# Editing a nanobody against a Bdellovibrionota HTH protein

The target is an HTH cro/C1-type domain-containing protein from Bdellovibrionota.

Target sequence: MKQDAKYDKKLKEFGMRVRSIREAKGWTLEQTEDYGWSNWQHLQKIESGKNVTLATIFKICEVFKIDPQTLFKD

Starting nanobody, numbered sequentially along the chain: QVQLQESGGGLVQAGGSLRLSCAASGSTSGIHGVDWDRQAPGKQRELVATIGSSGSTYYADSVKGRFTISRDNAKNTVYLQMNSLKPEDTAVYYCNALVRVGDRGFKIYWGQGTQVTVSS

Predicted structure:
Amino acid sequence: MKQDAKYDKKLKEFGMRVRSIREAKGWTLEQTEDYGWSNWQHLQKIESGKNVTLATIFKICEVFKIDPQTLFKD
Amino acid sequence: QVQLQESGGGLVQAGGSLRLSCAASGSTSGIHGVDWDRQAPGKQRELVATIGSSGSTYYADSVKGRFTISRDNAKNTVYLQMNSLKPEDTAVYYCNALVRVGDRGFKIYWGQGTQVTVSS
């Protein structure tokens, strides 16, 4: 779906933020499957700026054990 | 920088209670969440409980109903109330904080740990 072009910078910033949290926890992409993520290649795409559904945001929060606002608030 | 200091550990009989404290100092406005982890001898470190900046909580299945995580924002302190303690709760308990550092990054800062020993 190409609705994303208008928001590419914001999606990339979101992805970098997710990556930063994963790296702070010391997790490799592959290791995220040990914590409940179903497909590390999907997470890699998210970290690179792929758009996500709200359900995916909730899944990130469950796996990383963070509040949703941690993904957006400084 | 954020510094974390745990306290409240000790020796307690099975069925007893302890309250752990994690006092934060330094650049505390950037804290997004505080976890309690534990590590028993010969075992991997495991997440016990989490409290987010909005007050949301998570508990490992092994401690649900017995442990309660809470926060006093005025004191920059997070507590872990541990009730109905069992010998298998024996571990070093560590607090750690997920902290926003700059526009793009996060870091986790760790305390030095506090020993909890539950005798049968």

All structures and effects on binding described here are computed, not measured.

1. The first mutant carries p.Tyr58Trp in the nanobody's CDR2 and p.Leu98Arg in its CDR3. In the starting design, our baseline, Tyr58 rests against target Lys65, while Leu98 grazes target Ile21, Ala24, Ile66 and Thr70. Predicted affinity falls sharply, and no reliable binding arrangement emerges. Arginine may fit poorly beside this largely nonpolar patch, although the bulkier tryptophan could contribute.

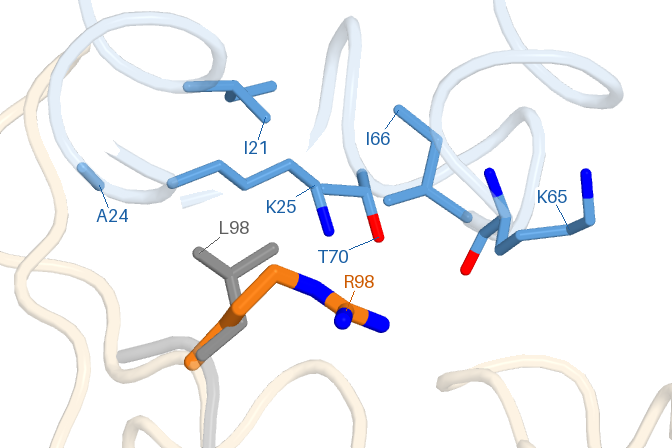
The p.Leu98Arg edit is overlaid on the baseline pose near target Ile21, Ala24, Ile66 and Thr70, with the old side chain gray, the new one orange and target residues blue. The close-ups each come from a single predicted structure, whose polar contacts are dashed; the text goes by what most predictions agree on, which may be fewer bonds.

2. This mutant combines p.His32Lys in CDR1 with p.Lys107Met and p.Ile108Glu in CDR3. His32 contacts target Thr70 and Lys73, hydrogen-bonding to the former and to the latter's backbone. Lys107 brushes target Ala24, and Ile108 lies against target Ala24 and Lys25. The result is a large predicted loss. The complex cannot be modelled with confidence; lost histidine bonds or lost isoleucine packing are both plausible causes.

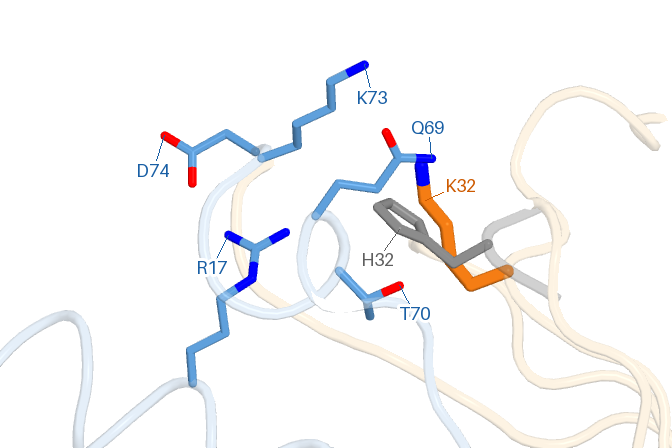
The p.His32Lys edit appears with target Gln69, Thr70 and Lys73.

3. Next come p.Ser56Lys in CDR2 and p.Gly105Asn in CDR3. Ser56 hydrogen-bonds to target Asp67, and Gly105 just reaches target Ser20. The predicted effect is strongly negative. Lysine might seem a good partner for aspartate, but without a dependable structure, the cause remains open.

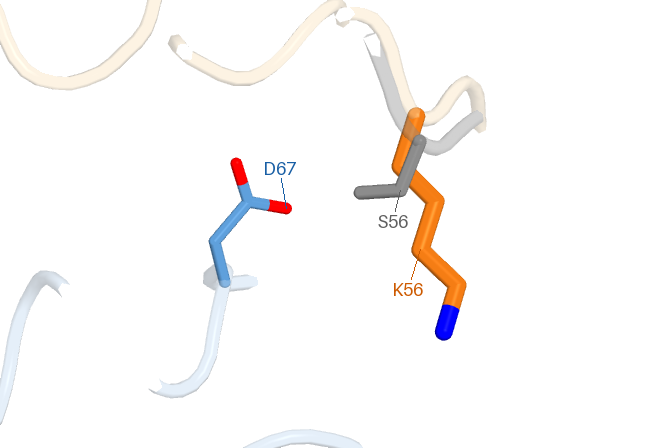
The p.Ser56Lys edit is shown beside target Asp67.

4. The single edit p.Phe106Leu changes a CDR3 residue that nestles among target Arg17, Ser20, Ile21 and Thr70, its backbone hydrogen-bonded to Ser20. It is predicted to be very harmful, leaving the nanobody's placement uncertain. Leucine is also hydrophobic, so the ring's size and flat shape probably matter.

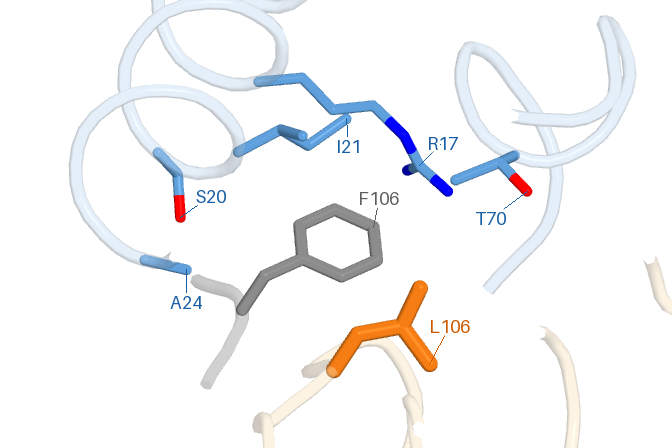
The p.Phe106Leu edit is overlaid on the baseline pose among target Arg17, Ser20, Ile21 and Thr70.

5. Here p.Tyr58Met accompanies p.Leu98Arg, replacing the ring against target Lys65 and the leucine near target Ile21 and Ile66. Predicted affinity falls steeply, with no trustworthy pose. The arginine shared with mutant 1 is a suspect, but both mutants also remove the tyrosine.

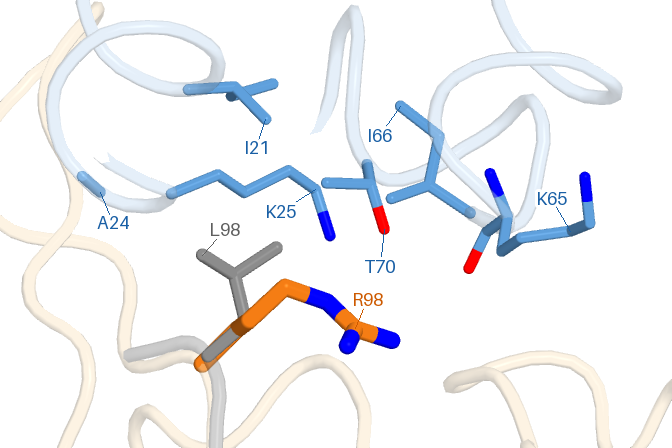
The p.Leu98Arg edit is placed on the baseline pose near target Ile21, Ala24 and Ile66.

6. With p.Phe106Asp, a short acid replaces the ring that contacts target Arg17, Ser20, Ile21 and Thr70. A large predicted loss follows, and the new contacts cannot be assigned. Any attraction to Arg17 apparently fails to compensate for the ring's packing.

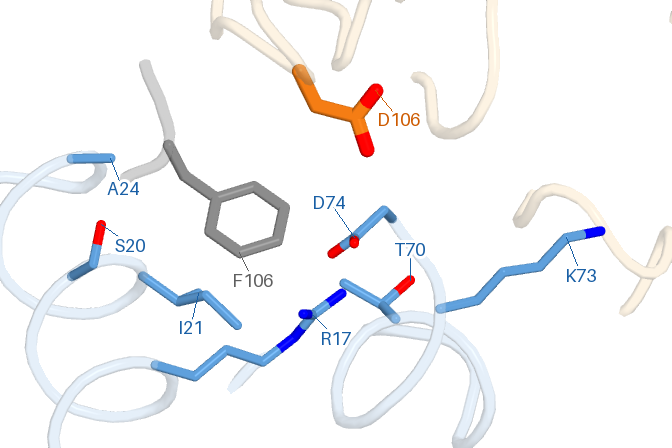
The p.Phe106Asp edit is overlaid on the baseline pose beside target Arg17, Ile21 and Thr70.

7. This CDR3 mutant carries p.Arg100Lys, p.Gly105Ser and p.Phe106Ser. Arg100 forms a salt bridge with target Asp74 while close to the like-charged target Arg17. Gly105 skims target Ser20, and Phe106 spans target Arg17, Ser20, Ile21 and Thr70. Together the edits are predicted to be very harmful, and no convincing complex forms. Given mutants 4 and 6, losing the ring may be explanation enough.

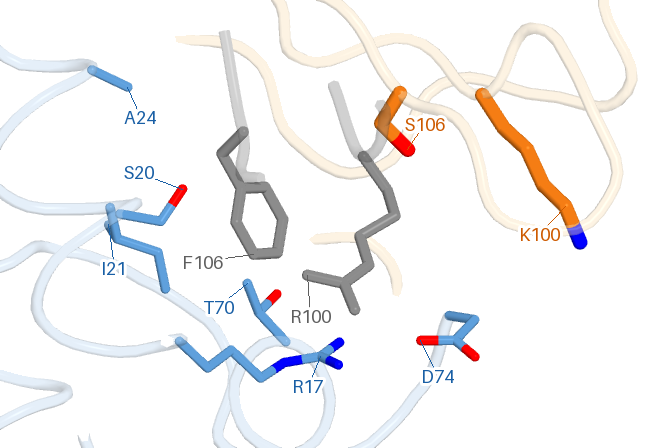
The p.Phe106Ser and p.Arg100Lys edits are placed on the baseline pose with target Arg17, Ile21, Thr70 and Asp74.

8. The edit p.Ile108Asp replaces a branched hydrocarbon lying against target Ala24 and Lys25. Its predicted effect is strongly negative, and the pose is unresolved. Despite the lysine's charge, this spot probably prefers nonpolar contact, which alanine's methyl group and lysine's long stem can both offer.

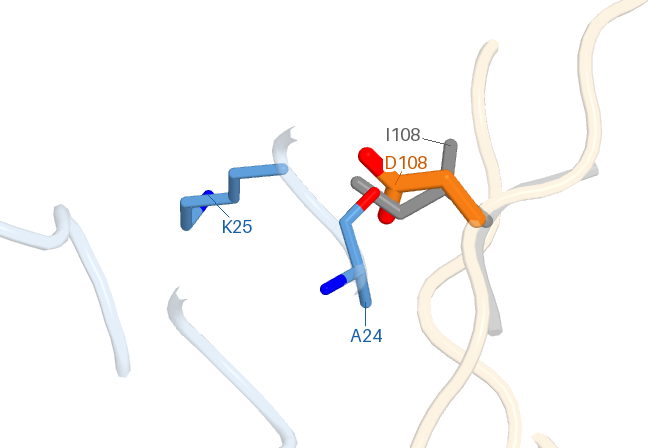
The p.Ile108Asp edit appears with target Ala24 and Lys25.

9. In CDR2, p.Gly52Leu adds a side chain where glycine only grazes target Asp67. Predicted affinity rises sharply, and this mutant becomes the baseline. Leu52 lies across target Lys65, Ile66 and Asp67. Nanobody Ser56 loses its hydrogen bond to Asp67, while nanobody Ser53 now bonds to it through the side chain instead of the backbone. Leucine likely fills previously unused space.

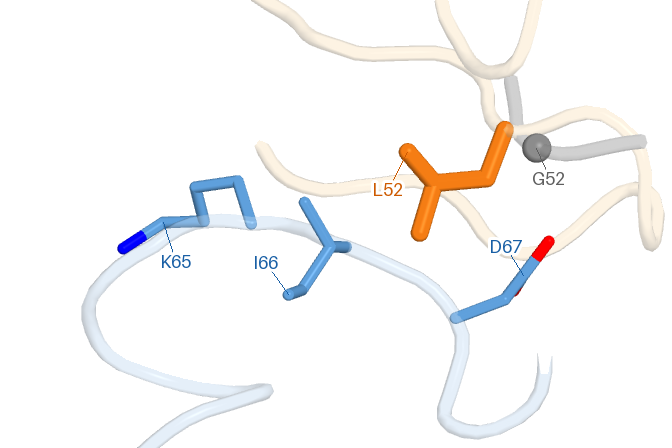
The p.Gly52Leu edit is shown with target Lys65, Ile66 and Asp67.

10. In CDR3, p.Asp103Asn neutralizes a residue in marginal contact with target Arg17. It is predicted to be harmless but no real help, so the baseline stands. Asn103 has no persistent target contact, suggesting that this side chain contributes little at this stage.

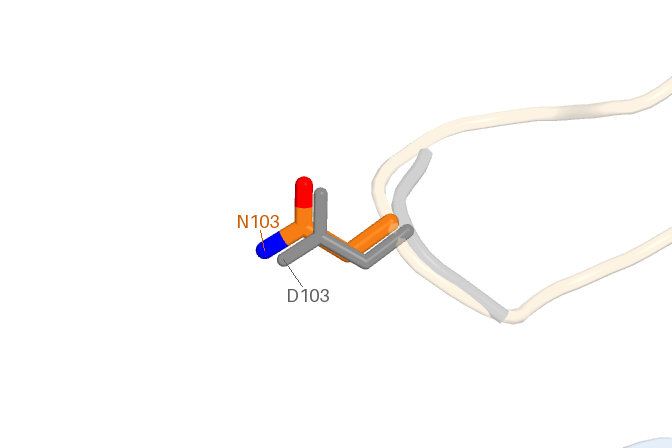
The p.Asp103Asn edit is shown with no target residue near enough to draw.

11. Now consider p.Thr50Ile and p.Ser54Asn in CDR2, together with p.Leu98Phe. Thr50 brushes target Lys65, Ser54 hydrogen-bonds to target Asp67 through backbone and side chain, and Leu98 skims target Ile21, Ala24 and Ile66. The predicted loss is large, with no reliable structure to inspect. Every replacement is bulkier, so crowding or disrupted bonding to Asp67 could be responsible.

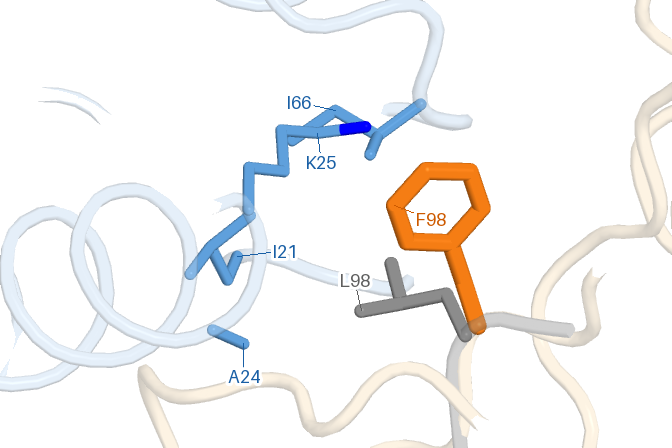
The p.Leu98Phe edit is overlaid on the baseline pose near target Ile21, Ala24, Lys25 and Ile66.

12. This mutant pairs p.Ser53Lys with p.Ile108Val. Ser53 hydrogen-bonds to target Asp67 and Gln69, and Ile108 rests on target Ala24 and Lys25. There is a predicted gain, and both edits enter the baseline. Lys53 only brushes Asp67, while Val108 keeps isoleucine's partners. Elsewhere in the nanobody, Leu98 settles against target Ile21, Arg100 bonds to the backbone of target Phe72, and Phe106 loses its packing against target Arg17. The smaller valine may let CDR3 reseat, though neither edit is tested alone.

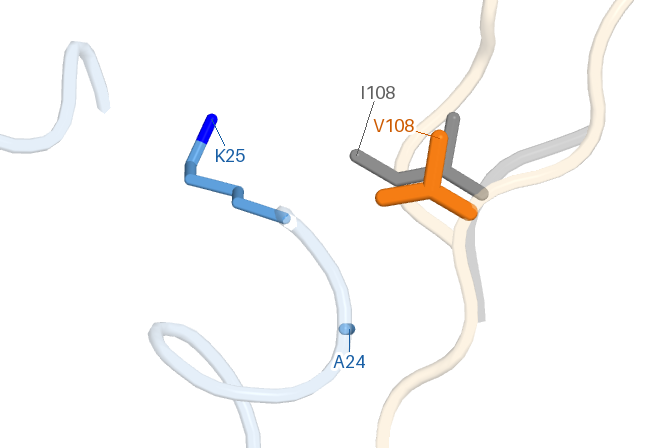
The p.Ile108Val edit appears beside target Ala24 and Lys25.

13. The edit p.His32Glu alters a residue that touches and hydrogen-bonds to target Thr70. It is predicted to be helpful and joins the baseline. Glu32 preserves both interactions. Nanobody Arg100 gains a bond to the backbone of target Gln69, while target Arg17 bonds to the backbone of nanobody Asp103 and again meets the Phe106 ring. The benefit may therefore come indirectly through CDR3.

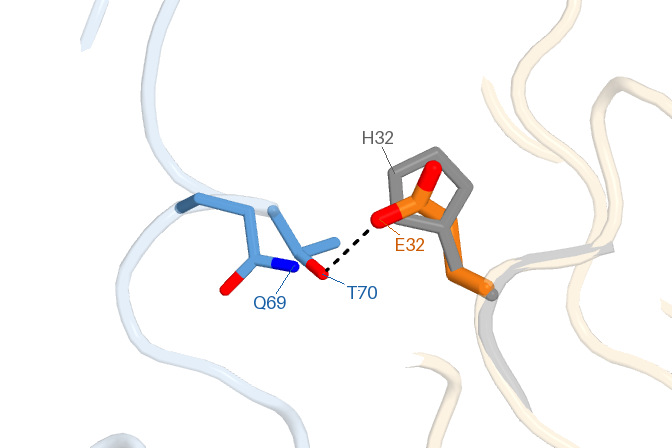
The p.His32Glu edit is shown with target Gln69 and Thr70.

14. Here p.Tyr58Asp comes with p.Asp103Thr. Tyr58 leans on target Lys65, and the Asp103 backbone bonds to target Arg17. Predicted affinity falls, and neither edit is kept. Asp58 forms a salt bridge with Lys65, and Thr103 merely grazes target Asp74. Nanobody Arg100 trades its Asp74 salt bridge and its bond to target Phe72 for contacts with target Thr70 and Lys73, while nanobody Arg104 leaves target Met16. The new interactions seemingly do not repay those lost.

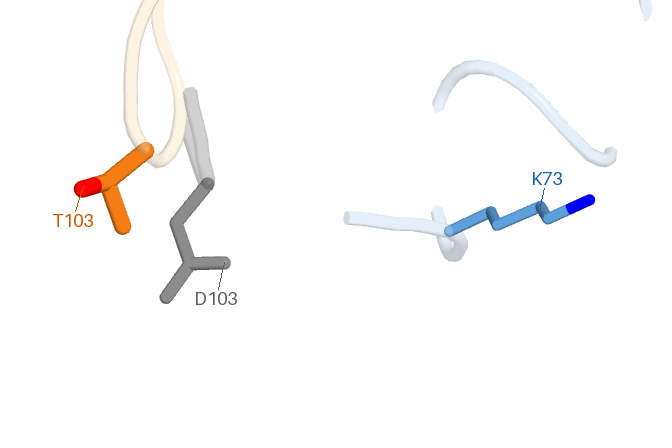
The p.Asp103Thr edit appears with target Lys73.

15. This mutant combines p.Thr50Asp, p.Leu52Arg and p.Val108Trp. Thr50 skims target Lys65, Leu52 covers target Lys65 through Asp67, and Val108 meets target Ala24 and Lys25. The predicted effect is strongly negative. Asp50 and Arg52 retain those partners, Trp108 keeps only Ala24, and nanobody Arg100 adds a bond to the backbone of target Thr70. These modest differences do not explain the outcome, though partly burying new charges could be costly.

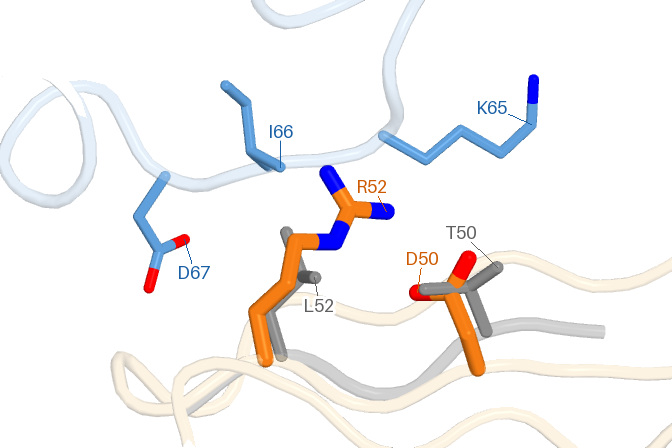
The p.Leu52Arg and p.Thr50Asp edits are shown with target Lys65, Ile66 and Asp67.

16. Next, p.Glu32Gln accompanies the CDR3 edits p.Arg104Thr and p.Gly105Leu. Glu32 touches and bonds to target Thr70, Arg104 lies along target Glu13, Met16 and Arg17, and Gly105 grazes target Ser20. Predicted affinity rises, making this the baseline. All those contacts survive; the Thr104 backbone adds a hydrogen bond to Ser20, and nanobody Arg100 adds one to the Thr70 backbone. These bonds, or less positive charge beside Arg17, may help, but no single edit can be credited.

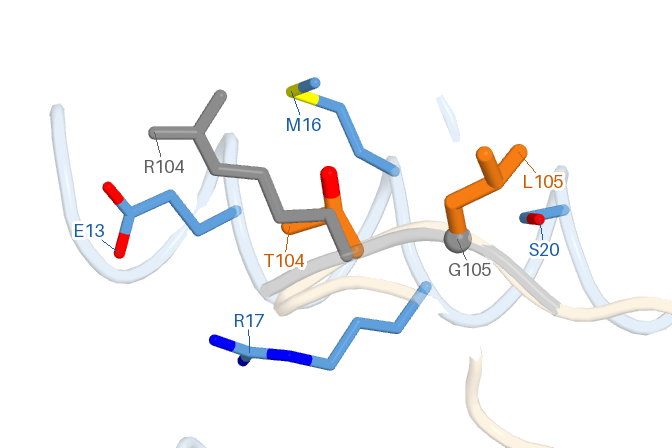
The p.Arg104Thr and p.Gly105Leu edits appear with target Glu13, Met16, Arg17 and Ser20.

17. With p.Phe106Glu, an acid replaces the ring seated among target Arg17, Ser20, Ile21 and Thr70. The outcome is a predicted loss. Glu106 makes a salt bridge with Arg17, hydrogen-bonds to Ser20 and still meets Ile21, but packing against Ser20 and Thr70 disappears. Nanobody Thr104 also loses its packing against Arg17. Broad aromatic contact again appears more valuable than charge pairing.

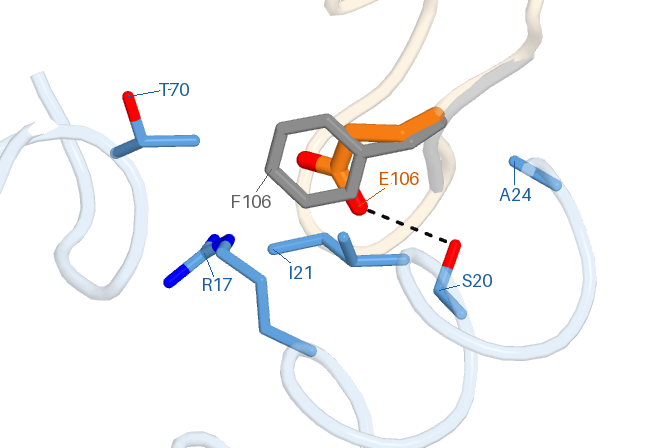
The p.Phe106Glu edit is shown among target Arg17, Ser20, Ile21 and Thr70.

18. The edit p.Arg100Met removes a charge that sits near target Arg17 and pairs with target Asp74. The arginine also bonds to the backbones of target Gln69, Thr70 and Phe72. The predicted effect is negative, so the baseline stays. Met100 simply rests against target Lys73, which now lies near the like-charged nanobody Lys53. Arginine's polar network probably outweighs its repulsion from Arg17.

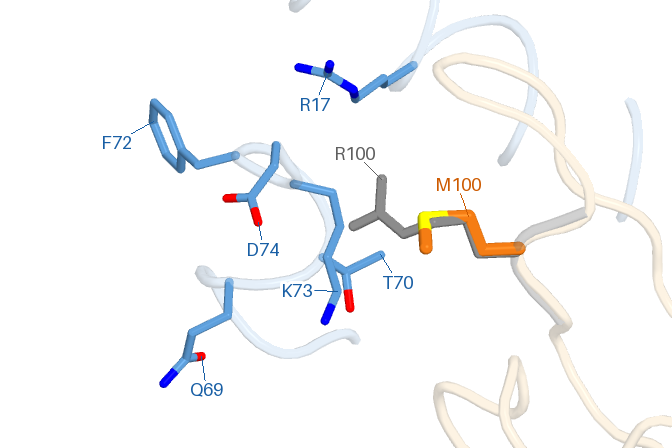
The p.Arg100Met edit appears with target Arg17, Gln69, Thr70, Phe72, Lys73 and Asp74.

The best design overall is mutant 16, with a confidently modelled interface and a large predicted gain over the start. It carries p.His32Gln, p.Gly52Leu, p.Ser53Lys, p.Arg104Thr, p.Gly105Leu and p.Ile108Val.

Final sequence: QVQLQESGGGLVQAGGSLRLSCAASGSTSGIQGVDWDRQAPGKQRELVATILKSGSTYYADSVKGRFTISRDNAKNTVYLQMNSLKPEDTAVYYCNALVRVGDTLFKVYWGQGTQVTVSS

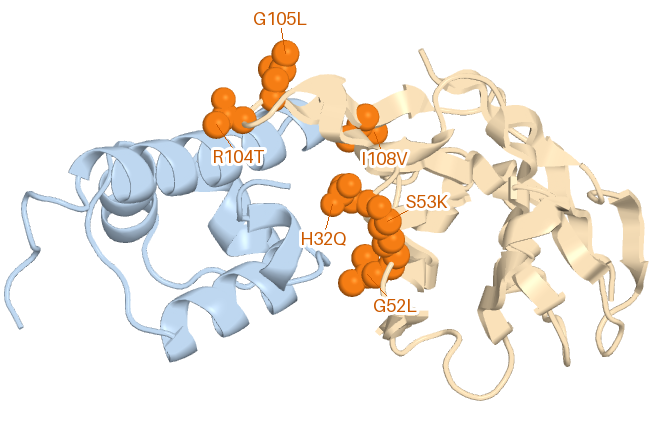
The whole final complex shows the target in pale blue and the nanobody in pale orange, with side chains that differ from the start as orange spheres.

Along the target helix from Glu13 to Lys25, the predictions favor close, mostly nonpolar packing by CDR3: phenylalanine at nanobody position 106, valine or isoleucine at 108, and leucine at 98. Nanobody Thr104 extends this contact, and nanobody Asp103 pairs with target Arg17 in the final model.

Along the target stretch from Lys65 to Asp74, they favor leucine at nanobody position 52, the largest predicted gain from a single edit, with nanobody Tyr58 and framework Leu47 also against Lys65. The nanobody's polar anchors are Ser54 for target Asp67, Arg100 for target Asp74 and the nearby backbone, and glutamine or glutamate at 32 for target Thr70.

The predictions disfavor removing the ring at nanobody position 106, placing an acid at 108, or giving up the polar network of Arg100. Arginine at 52 or 98 is suspect too, though tested only alongside other edits. A new salt bridge to this target appears to be a poor trade when it costs existing packing.